Designing a minibinder against oxidized purine nucleoside triphosphate hydrolase

A phenylalanine on a loop marks this site on the target, an oxidized purine nucleoside triphosphate hydrolase from an uncultured bacterium. The binder is a helical protein of 64 residues.

Target sequence: MNKKITTLCLINKNGKVLLGMKKRGFGEGRWNGFGGKVHDGETIEETAMREIKEEAGITPIGMKKFGVILFKFKENGLEGNPDIEVNIFGASDFKGEITESEEMRPMWFAHGDIPFEDMWPDDKYWVSMFLAGKTFKGEFVFDDINTIISHDLEEVESL

Starting binder: MSDLSEEEREEFLALYRRYKRRYREAQRQGNEEGMKRVFADIEFLFDVYDIDVDDEELERLVNQ

The predicted pose of the binder on its target:
Amino acid sequence: MNKKITTLCLINKNGKVLLGMKKRGFGEGRWNGFGGKVHDGETIEETAMREIKEEAGITPIGMKKFGVILFKFKENGLEGNPDIEVNIFGASDFKGEITESEEMRPMWFAHGDIPFEDMWPDDKYWVSMFLAGKTFKGEFVFDDINTIISHDLEEVESL
Amino acid sequence: MSDLSEEEREEFLALYRRYKRRYREAQRQGNEEGMKRVFADIEFLFDVYDIDVDDEELERLVNQ
């Protein structure tokens, strides 16, 4: 079974992070960073740039990779589902005008106001490391898509 | 359906049939929370395979 490769990009500027409210489809009603699946013919970095442009109308400046998180589903309700690799990027600046799309409604959050209760359950574990400028690797094992059984998250020197 | 390869389609259908069976079992037991959990798993499965579906359509499909 092939691993699925995905991206997530967050803009962290002036003490605030830009998140998007998912307006429809999988994850509707949750705040998230901007991203999607890596398809044939694109690099991971190209995907991250394309997705945030499509979803929020902007192009990150000086985008860097901050983390890699692996989602596993081996032992419980989601047994057989492909592993999901999430490549987490961030930037402190951008070009363009933040624009609501069909998929996402963007909004700035002060770091202390990040709405973790309305985000995916792994976010509360790694977002703080991202905001602190740390580079990290993680693995999360899910029972169902909303329930983490276990996780391992560590700061690393390089990805 | 989306533009899945034959192999991807077979993988998806095998997983979908398993998850649908679990959804139907929860339904037979009157397990509302179990139905919600499995429904979210099915939504995720469709997303993993790039199949665009809204919740209303998906609800119809799992109850066929």
């Amino acid at each position: 079974m092939n691993k699925k490769i995905t991206t997530l990009c967050l803009i962290n500027k002036n003490g605030k992070v830009l998140l998007g409210m998912k307006k429809r489809g999988f994850g509707e009603g949750r705040w998230n960073g901007f991203g999607g699946k890596v398809h044939d013919g694109e690099t991971i970095e190209e995907t991250a740039m394309r997705e945030i442009k499509e979803e929020a109308g902007i192009t990150p400046i000086g985008m860097k990779k901050f983390g890699v998180i692996l989602f596993k589903f081996k032992e419980n309700g989601l047994e057989g589902n492909p592993d999901i690799e999430v490549n987490i990027f961030g930037a402190s600046d951008f070009k363009g005008e933040i624009t609501e799309s069909e998929e996402m409604r963007p909004m700035w959050f002060a770091h202390g106001d990040i709405p973790f209760e309305d985000m995916w359950p792994d976010d509360k574990y790694w977002v703080s490391m991202f905001l602190a400028g740390k580079t990290f690797k993680g693995e999360f094992v899910f029972d169902d898509i909303n329930t983490i059984i276990s996780h391992d998250l560590e700061e690393v020197e390089s990805l | 359906m989306s533009d899945l390869s034959e192999e991807e389609r077979e993988e998806f259908l095998a997983l979908y049939r398993r998850y649908k069976r679990r959804y139907r079992e929860a339904q037979r037991q009157g397990n509302e929370e179990g139905m919600k959990r499995v429904f979210a798993d099915i939504e995720f499965l469709f997303d993993v395979y790039d199949i665009d579906v809204d919740d209303e359509e998906l609800e119809r499909l799992v109850n066929q």

That phenylalanine, target F26, forms a hydrophobic patch with F73, I84 and I145, and the target's charged K4, K37 and D144 lie around it. The binder starts with helix 2 across the patch and helix 1 beside the target loop around G80. All structures and outcomes here are computed predictions, and none has been checked by experiment.

Each mutant is made from the incumbent, the best design so far, and compared with it. Mutated residues belong to the binder, and the residues they touch belong to the target.

1. What does F44L do in helix 2, where F44 rests against target F26, F73, L78, N81, I84 and I145? Prediction: The mutant ranks worse and is dropped. The model cannot place it reliably, so its contacts are unknown. The starting design may depend on the reach of the larger side chain.

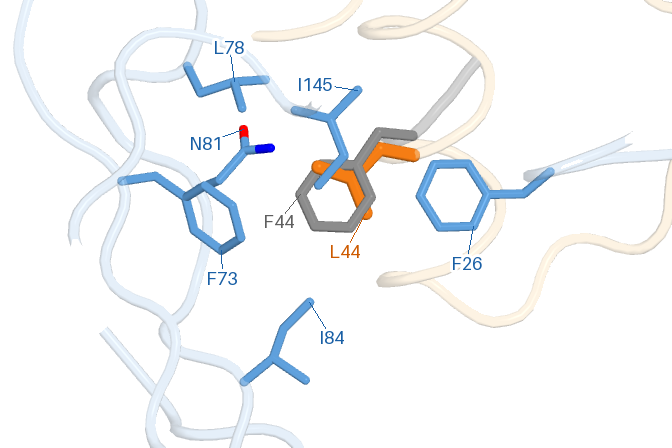
F44L beside target F26, F73, I84 and I145, with the old side chain gray, the new one orange and target residues blue. These views use one predicted model apiece and draw its polar contacts as dashes; the text follows the consensus of the predictions, so the two can differ.

2. How does A40G fare, given that A40 in helix 2 only grazes target F26, I145 and N146? Prediction: It ranks about the same, and the incumbent stays. Glycine still brushes F26 and I145, while binder Y49 gains contact with target K4 and binder D41 loses D144. The methyl group seems to contribute little.

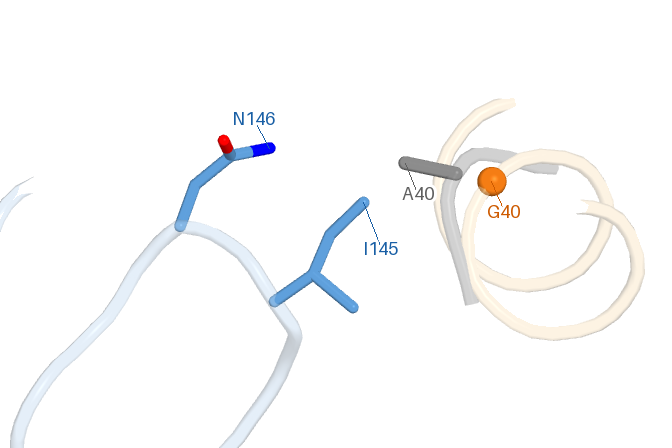
A40G with target I145 and N146.

3. What follows from L15A, Y19W and D47S, when L15 touches target G80, Y19 hydrogen-bonds to the L78 backbone, and D47 meets F26 and forms a salt bridge with K37? Prediction: The modelled interface deteriorates, and the set is discarded. No dependable pose emerges. Serine cannot keep the salt bridge, but either helix 1 mutation could also be responsible.

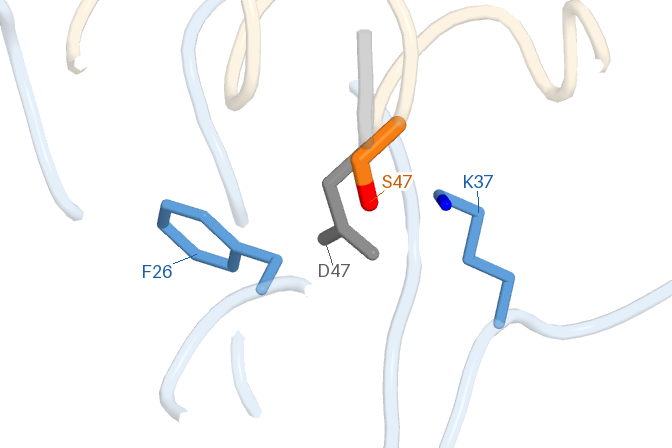
D47S with target F26 and K37.

4. What happens when F44E puts an acid in place of the ring lying on the target's hydrophobic patch? Prediction: The mutant is far less likely to bind, by the model, and is dropped. Its placement is uncertain, but burying a charge among nonpolar side chains is probably costly.

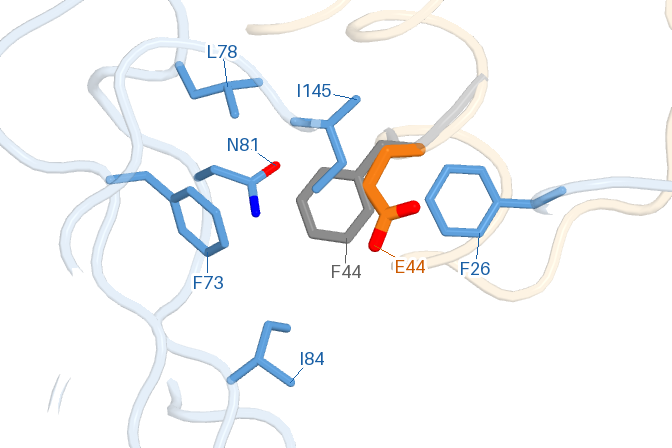
F44E laid onto the earlier design's pose, with target F26, F73, I84 and I145.

5. How do R18N, D41M and D50E fare together? R18 hydrogen-bonds to the backbone of target E79, D41 touches L78 and D144 and bonds to the I145 backbone, and loop residue D50 pairs with K37. Prediction: The mutant ranks better and becomes the incumbent. M41 lies against target F73, L78, D144 and I145, N18 has no stable partner, and E50 touches K37 without a salt bridge. Binder Y19 also shifts its hydrogen bond to target N81. Trading repulsion near D144 for nonpolar contact is a plausible cause, though no mutation is tested alone.

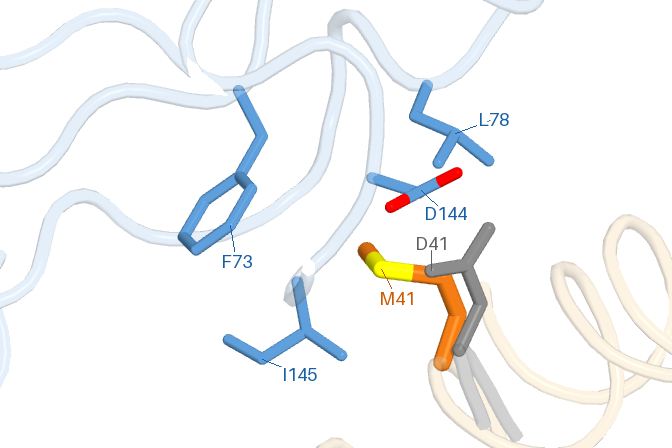
D41M with target F73, L78, D144 and I145.

6. What comes of E11P, N18Y and Y49N, where E11 skims target N2 and K4, N18 has no partner, and Y49 leans on K4? Prediction: The ranking is essentially unchanged, and none is kept. Y18 hydrogen-bonds to target E75 and touches G77, while P11 only grazes E79 and N49 only grazes K4. Gains and losses may cancel.

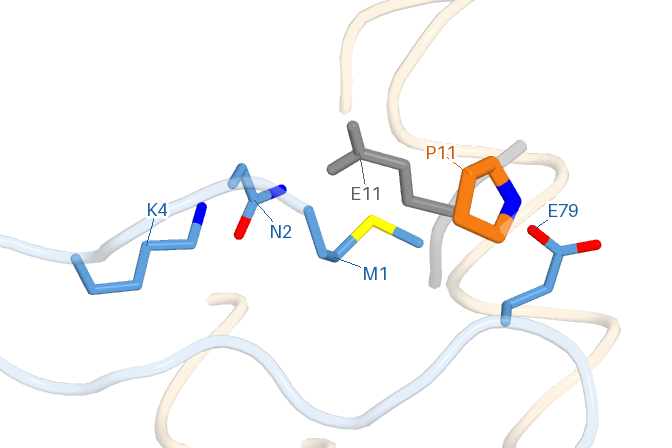
E11P with target M1, N2, K4 and E79.

7. What about Y19P, A40Q and E50L, when Y19 touches target L78 and hydrogen-bonds to N81, A40 brushes F26 and I145, and E50 meets K37? Prediction: The mutant is predicted to bind worse and is set aside. With no trustworthy pose, the cause is open: proline may disturb helix 1, or glutamine may crowd the patch.

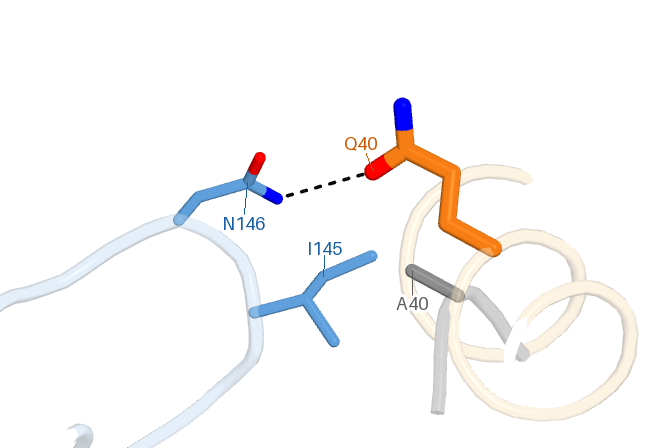
A40Q with target I145 and N146.

8. How does the binder respond to L15M, E43Q and E50F, where L15 contacts target G80, E43 grazes F26 and E50 rests on K37? Prediction: It ranks worse, so the incumbent remains. The model settles on no clear arrangement, leaving no contacts to show which mutation is responsible.

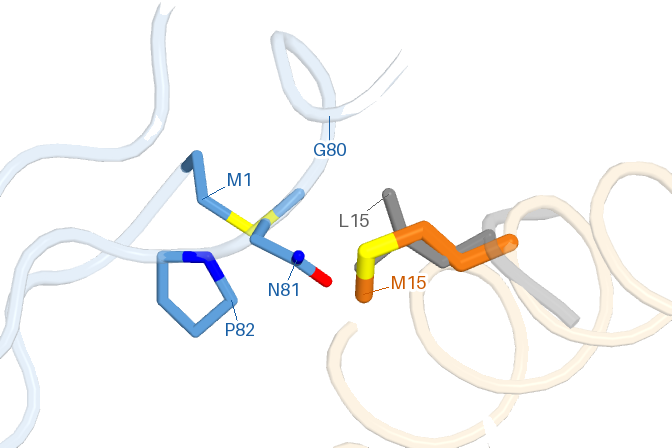
L15M with target M1, G80, N81 and P82.

9. What do F44L, V48A and E50Q do, given that F44 covers the target's patch, V48 touches K4 and I84, and E50 touches K37? Prediction: The modelled interface deteriorates sharply, and the set is rejected. There is no reliable pose to inspect. Shrinking two side chains a helical turn apart may remove too much packing from this incumbent.

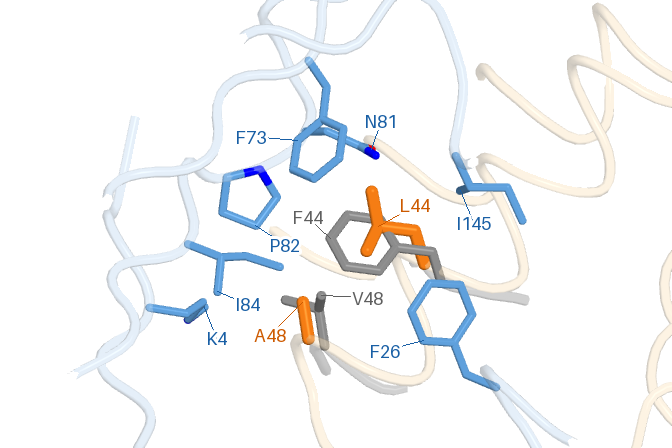
F44L and V48A with target K4, F26, F73, I84 and I145.

10. What is the effect of D47E, V48G and Y49R, when D47 holds target F26 and K37, V48 meets K4 and I84, and Y49 meets K4? Prediction: The mutant ranks far worse and is dropped. Its contacts cannot be assigned. Glycine may loosen helix 2 and arginine may repel target K4, but the effects cannot be separated.

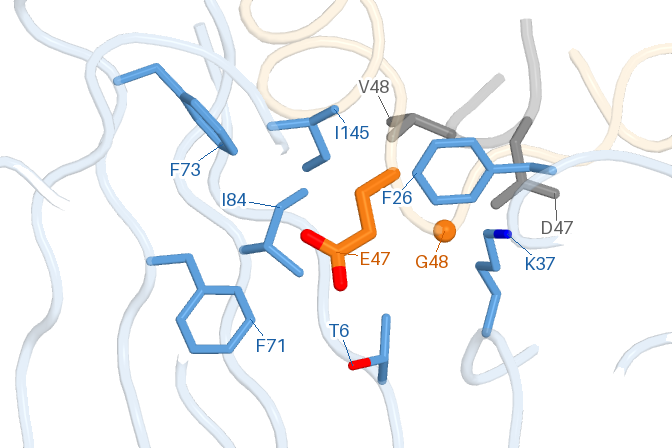
D47E and V48G laid onto the earlier design's pose, with target F26, K37, F73 and I84.

11. Does R37Q matter, given the salt bridge from R37 in helix 2 to target D144? Prediction: The mutant is predicted to bind about as well and is not adopted. Glutamine makes only glancing contact with D144, and binder M41 loses target L78. The bridge appears dispensable in this design.

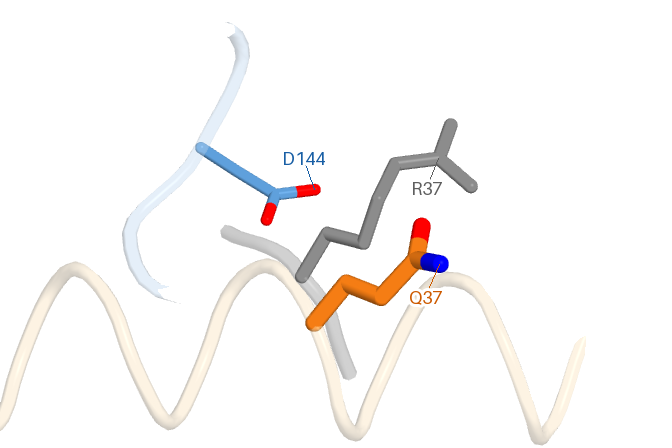
R37Q with target D144.

12. What does E43F do in helix 2, where E43 only just reaches target F26? Prediction: The modelled interface improves, and the mutation is carried forward. F43 lies against target G25 and F26. An aromatic ring probably suits this nonpolar stretch of loop better than a carboxylate does.

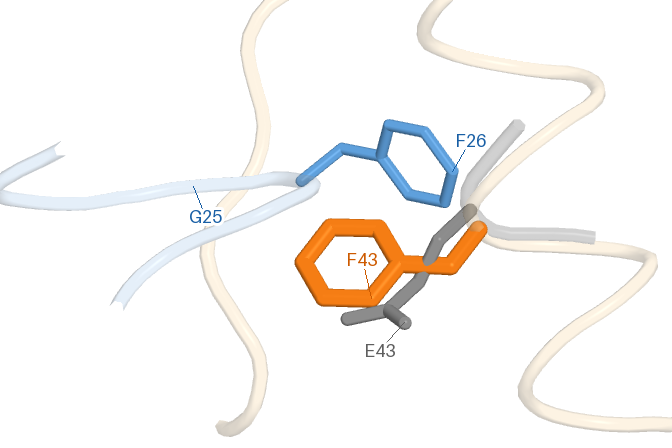
E43F with target G25 and F26.

13. How does V53E fare, at a binder loop position that lightly touches target G25? Prediction: The mutant is predicted to bind more weakly and is discarded. E53 finds no lasting partner, binder E50 loses target K37, and binder D52 loses its salt bridge to target R24. Valine may help position the loop for those neighbours.

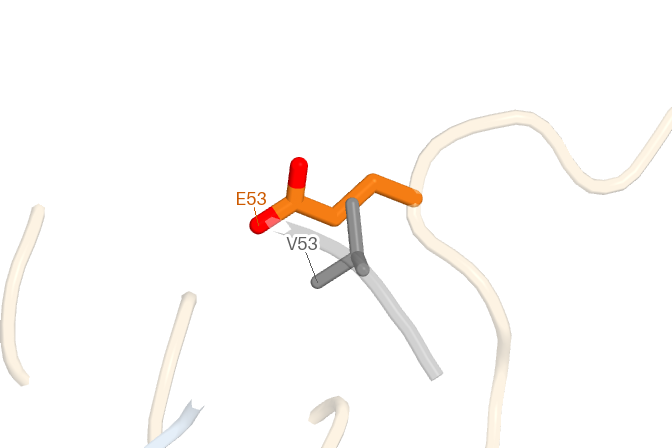
V53E, with no target residue close enough to be drawn.

14. What follows from E8Y and R37Y, where E8 in helix 1 forms a salt bridge with target K4, and R37 with D143 and D144? Prediction: By the model, binding becomes far less likely, and neither is kept. No convincing pose is found. Since R37Q is tolerated, losing the E8 bridge or adding bulky rings may matter more than losing the arginine's charge.

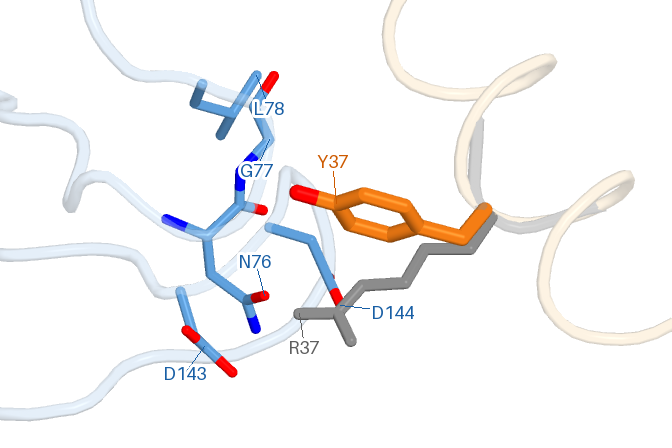
R37Y laid onto the earlier design's pose, with target L78, D143 and D144.

15. What comes of L15I and E33A, when L15 touches target G80 and E33 in helix 2 has no regular contact? Prediction: The mutant ranks better and takes over as incumbent. I15 still touches G80, A33 has no partner, and binder R37 adds packing against target D144. These small shifts do not clearly explain the gain.

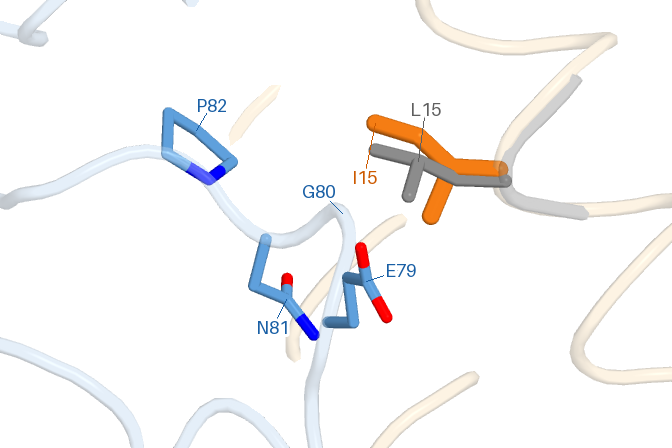
L15I with target E79, G80, N81 and P82.

16. What does F44L do in this incumbent, where F44 contacts target F26, F73, N81, I84 and I145? Prediction: The mutant is predicted to bind more tightly and is kept. Leucine retains all those partners except I84, while binder I15 gains target L78 and binder R22 pairs with target E75. The same mutation ranks worse in the starting design, so context matters. Perhaps M41 and F43 now supply enough packing for a smaller residue to settle in.

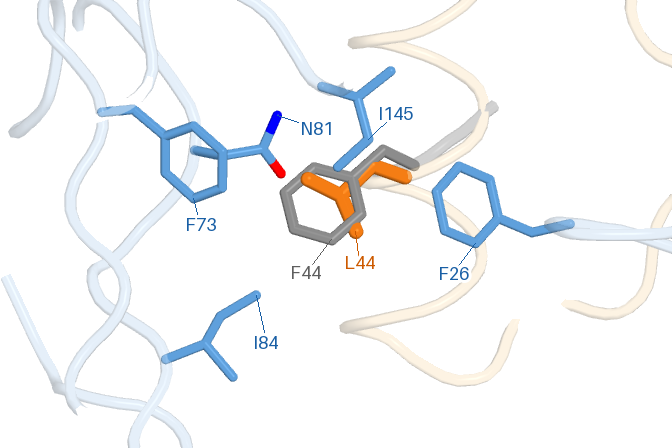
F44L with target F26, F73, N81, I84 and I145.

17. How do Y19H, A40G and V48T fare, where Y19 touches target G80 and hydrogen-bonds to N81, A40 skims F26 and I145, and V48 meets K4, P82 and I84? Prediction: The modelled interface improves, and all three are adopted. H19 keeps a bond to N81, G40 stays marginal, and T48 retains only K4. Binder I15 shifts from target L78 to P82, binder M41 gains N81 as L44 loses it, and binder R37 pairs with D143. A subtle repositioning may be the cause, but no single mutation can be credited.

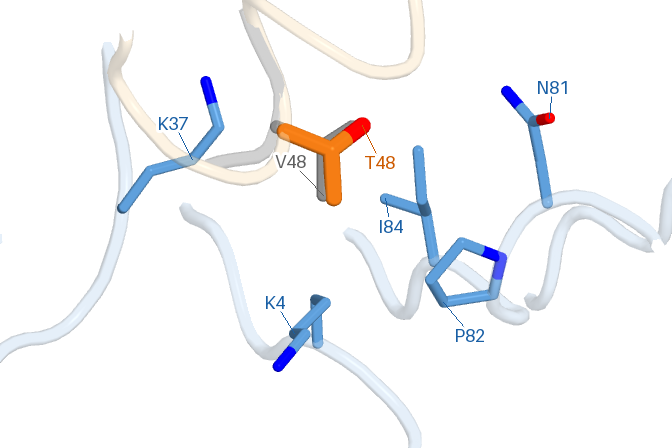
V48T with target K4, K37, N81, P82 and I84.

Mutant 17 is the best design overall. It ranks far better than the start, and its predicted interface is confident. It carries L15I, R18N, Y19H, E33A, A40G, D41M, E43F, F44L, V48T and D50E.

Final binder: MSDLSEEEREEFLAIYRNHKRRYREAQRQGNEAGMKRVFGMIFLLFDTYEIDVDDEELERLVNQ

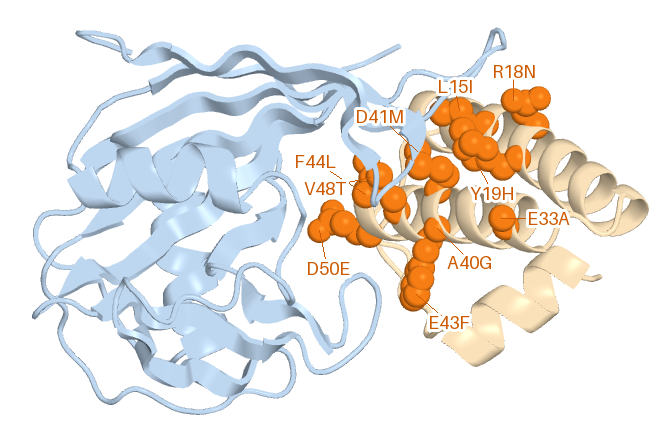
The final complex, with the target pale blue, the binder pale orange and side chains that differ from the start as orange spheres.

The predictions favor a nonpolar centre on binder helix 2: methionine at 41 against target F73, an aromatic ring at 43 against G25 and F26, and a hydrophobic residue at 44. Whether leucine or phenylalanine serves better at 44 depends on the rest of the binder.

Around that centre, the favored design matches the target's charges. Acids at binder positions 8 and 11 face K4, and those at 47 and 52 face K37 and R24. Arginines at 22 and 37 meet E75 and the D143–D144 pair, although 37 also tolerates glutamine. Helix 1 offers a nonpolar side chain at 15 to target P82 and a hydrogen-bonding one at 19 to N81, while valine or threonine at 48 in helix 2 rests against K4.

The predictions argue against an acid at binder position 44 or 53. Less certainly, because the evidence comes from combined mutations, they disfavor an acid at 41, alanine or glycine at 48, proline at 19, and tyrosines at 8 and 37 together.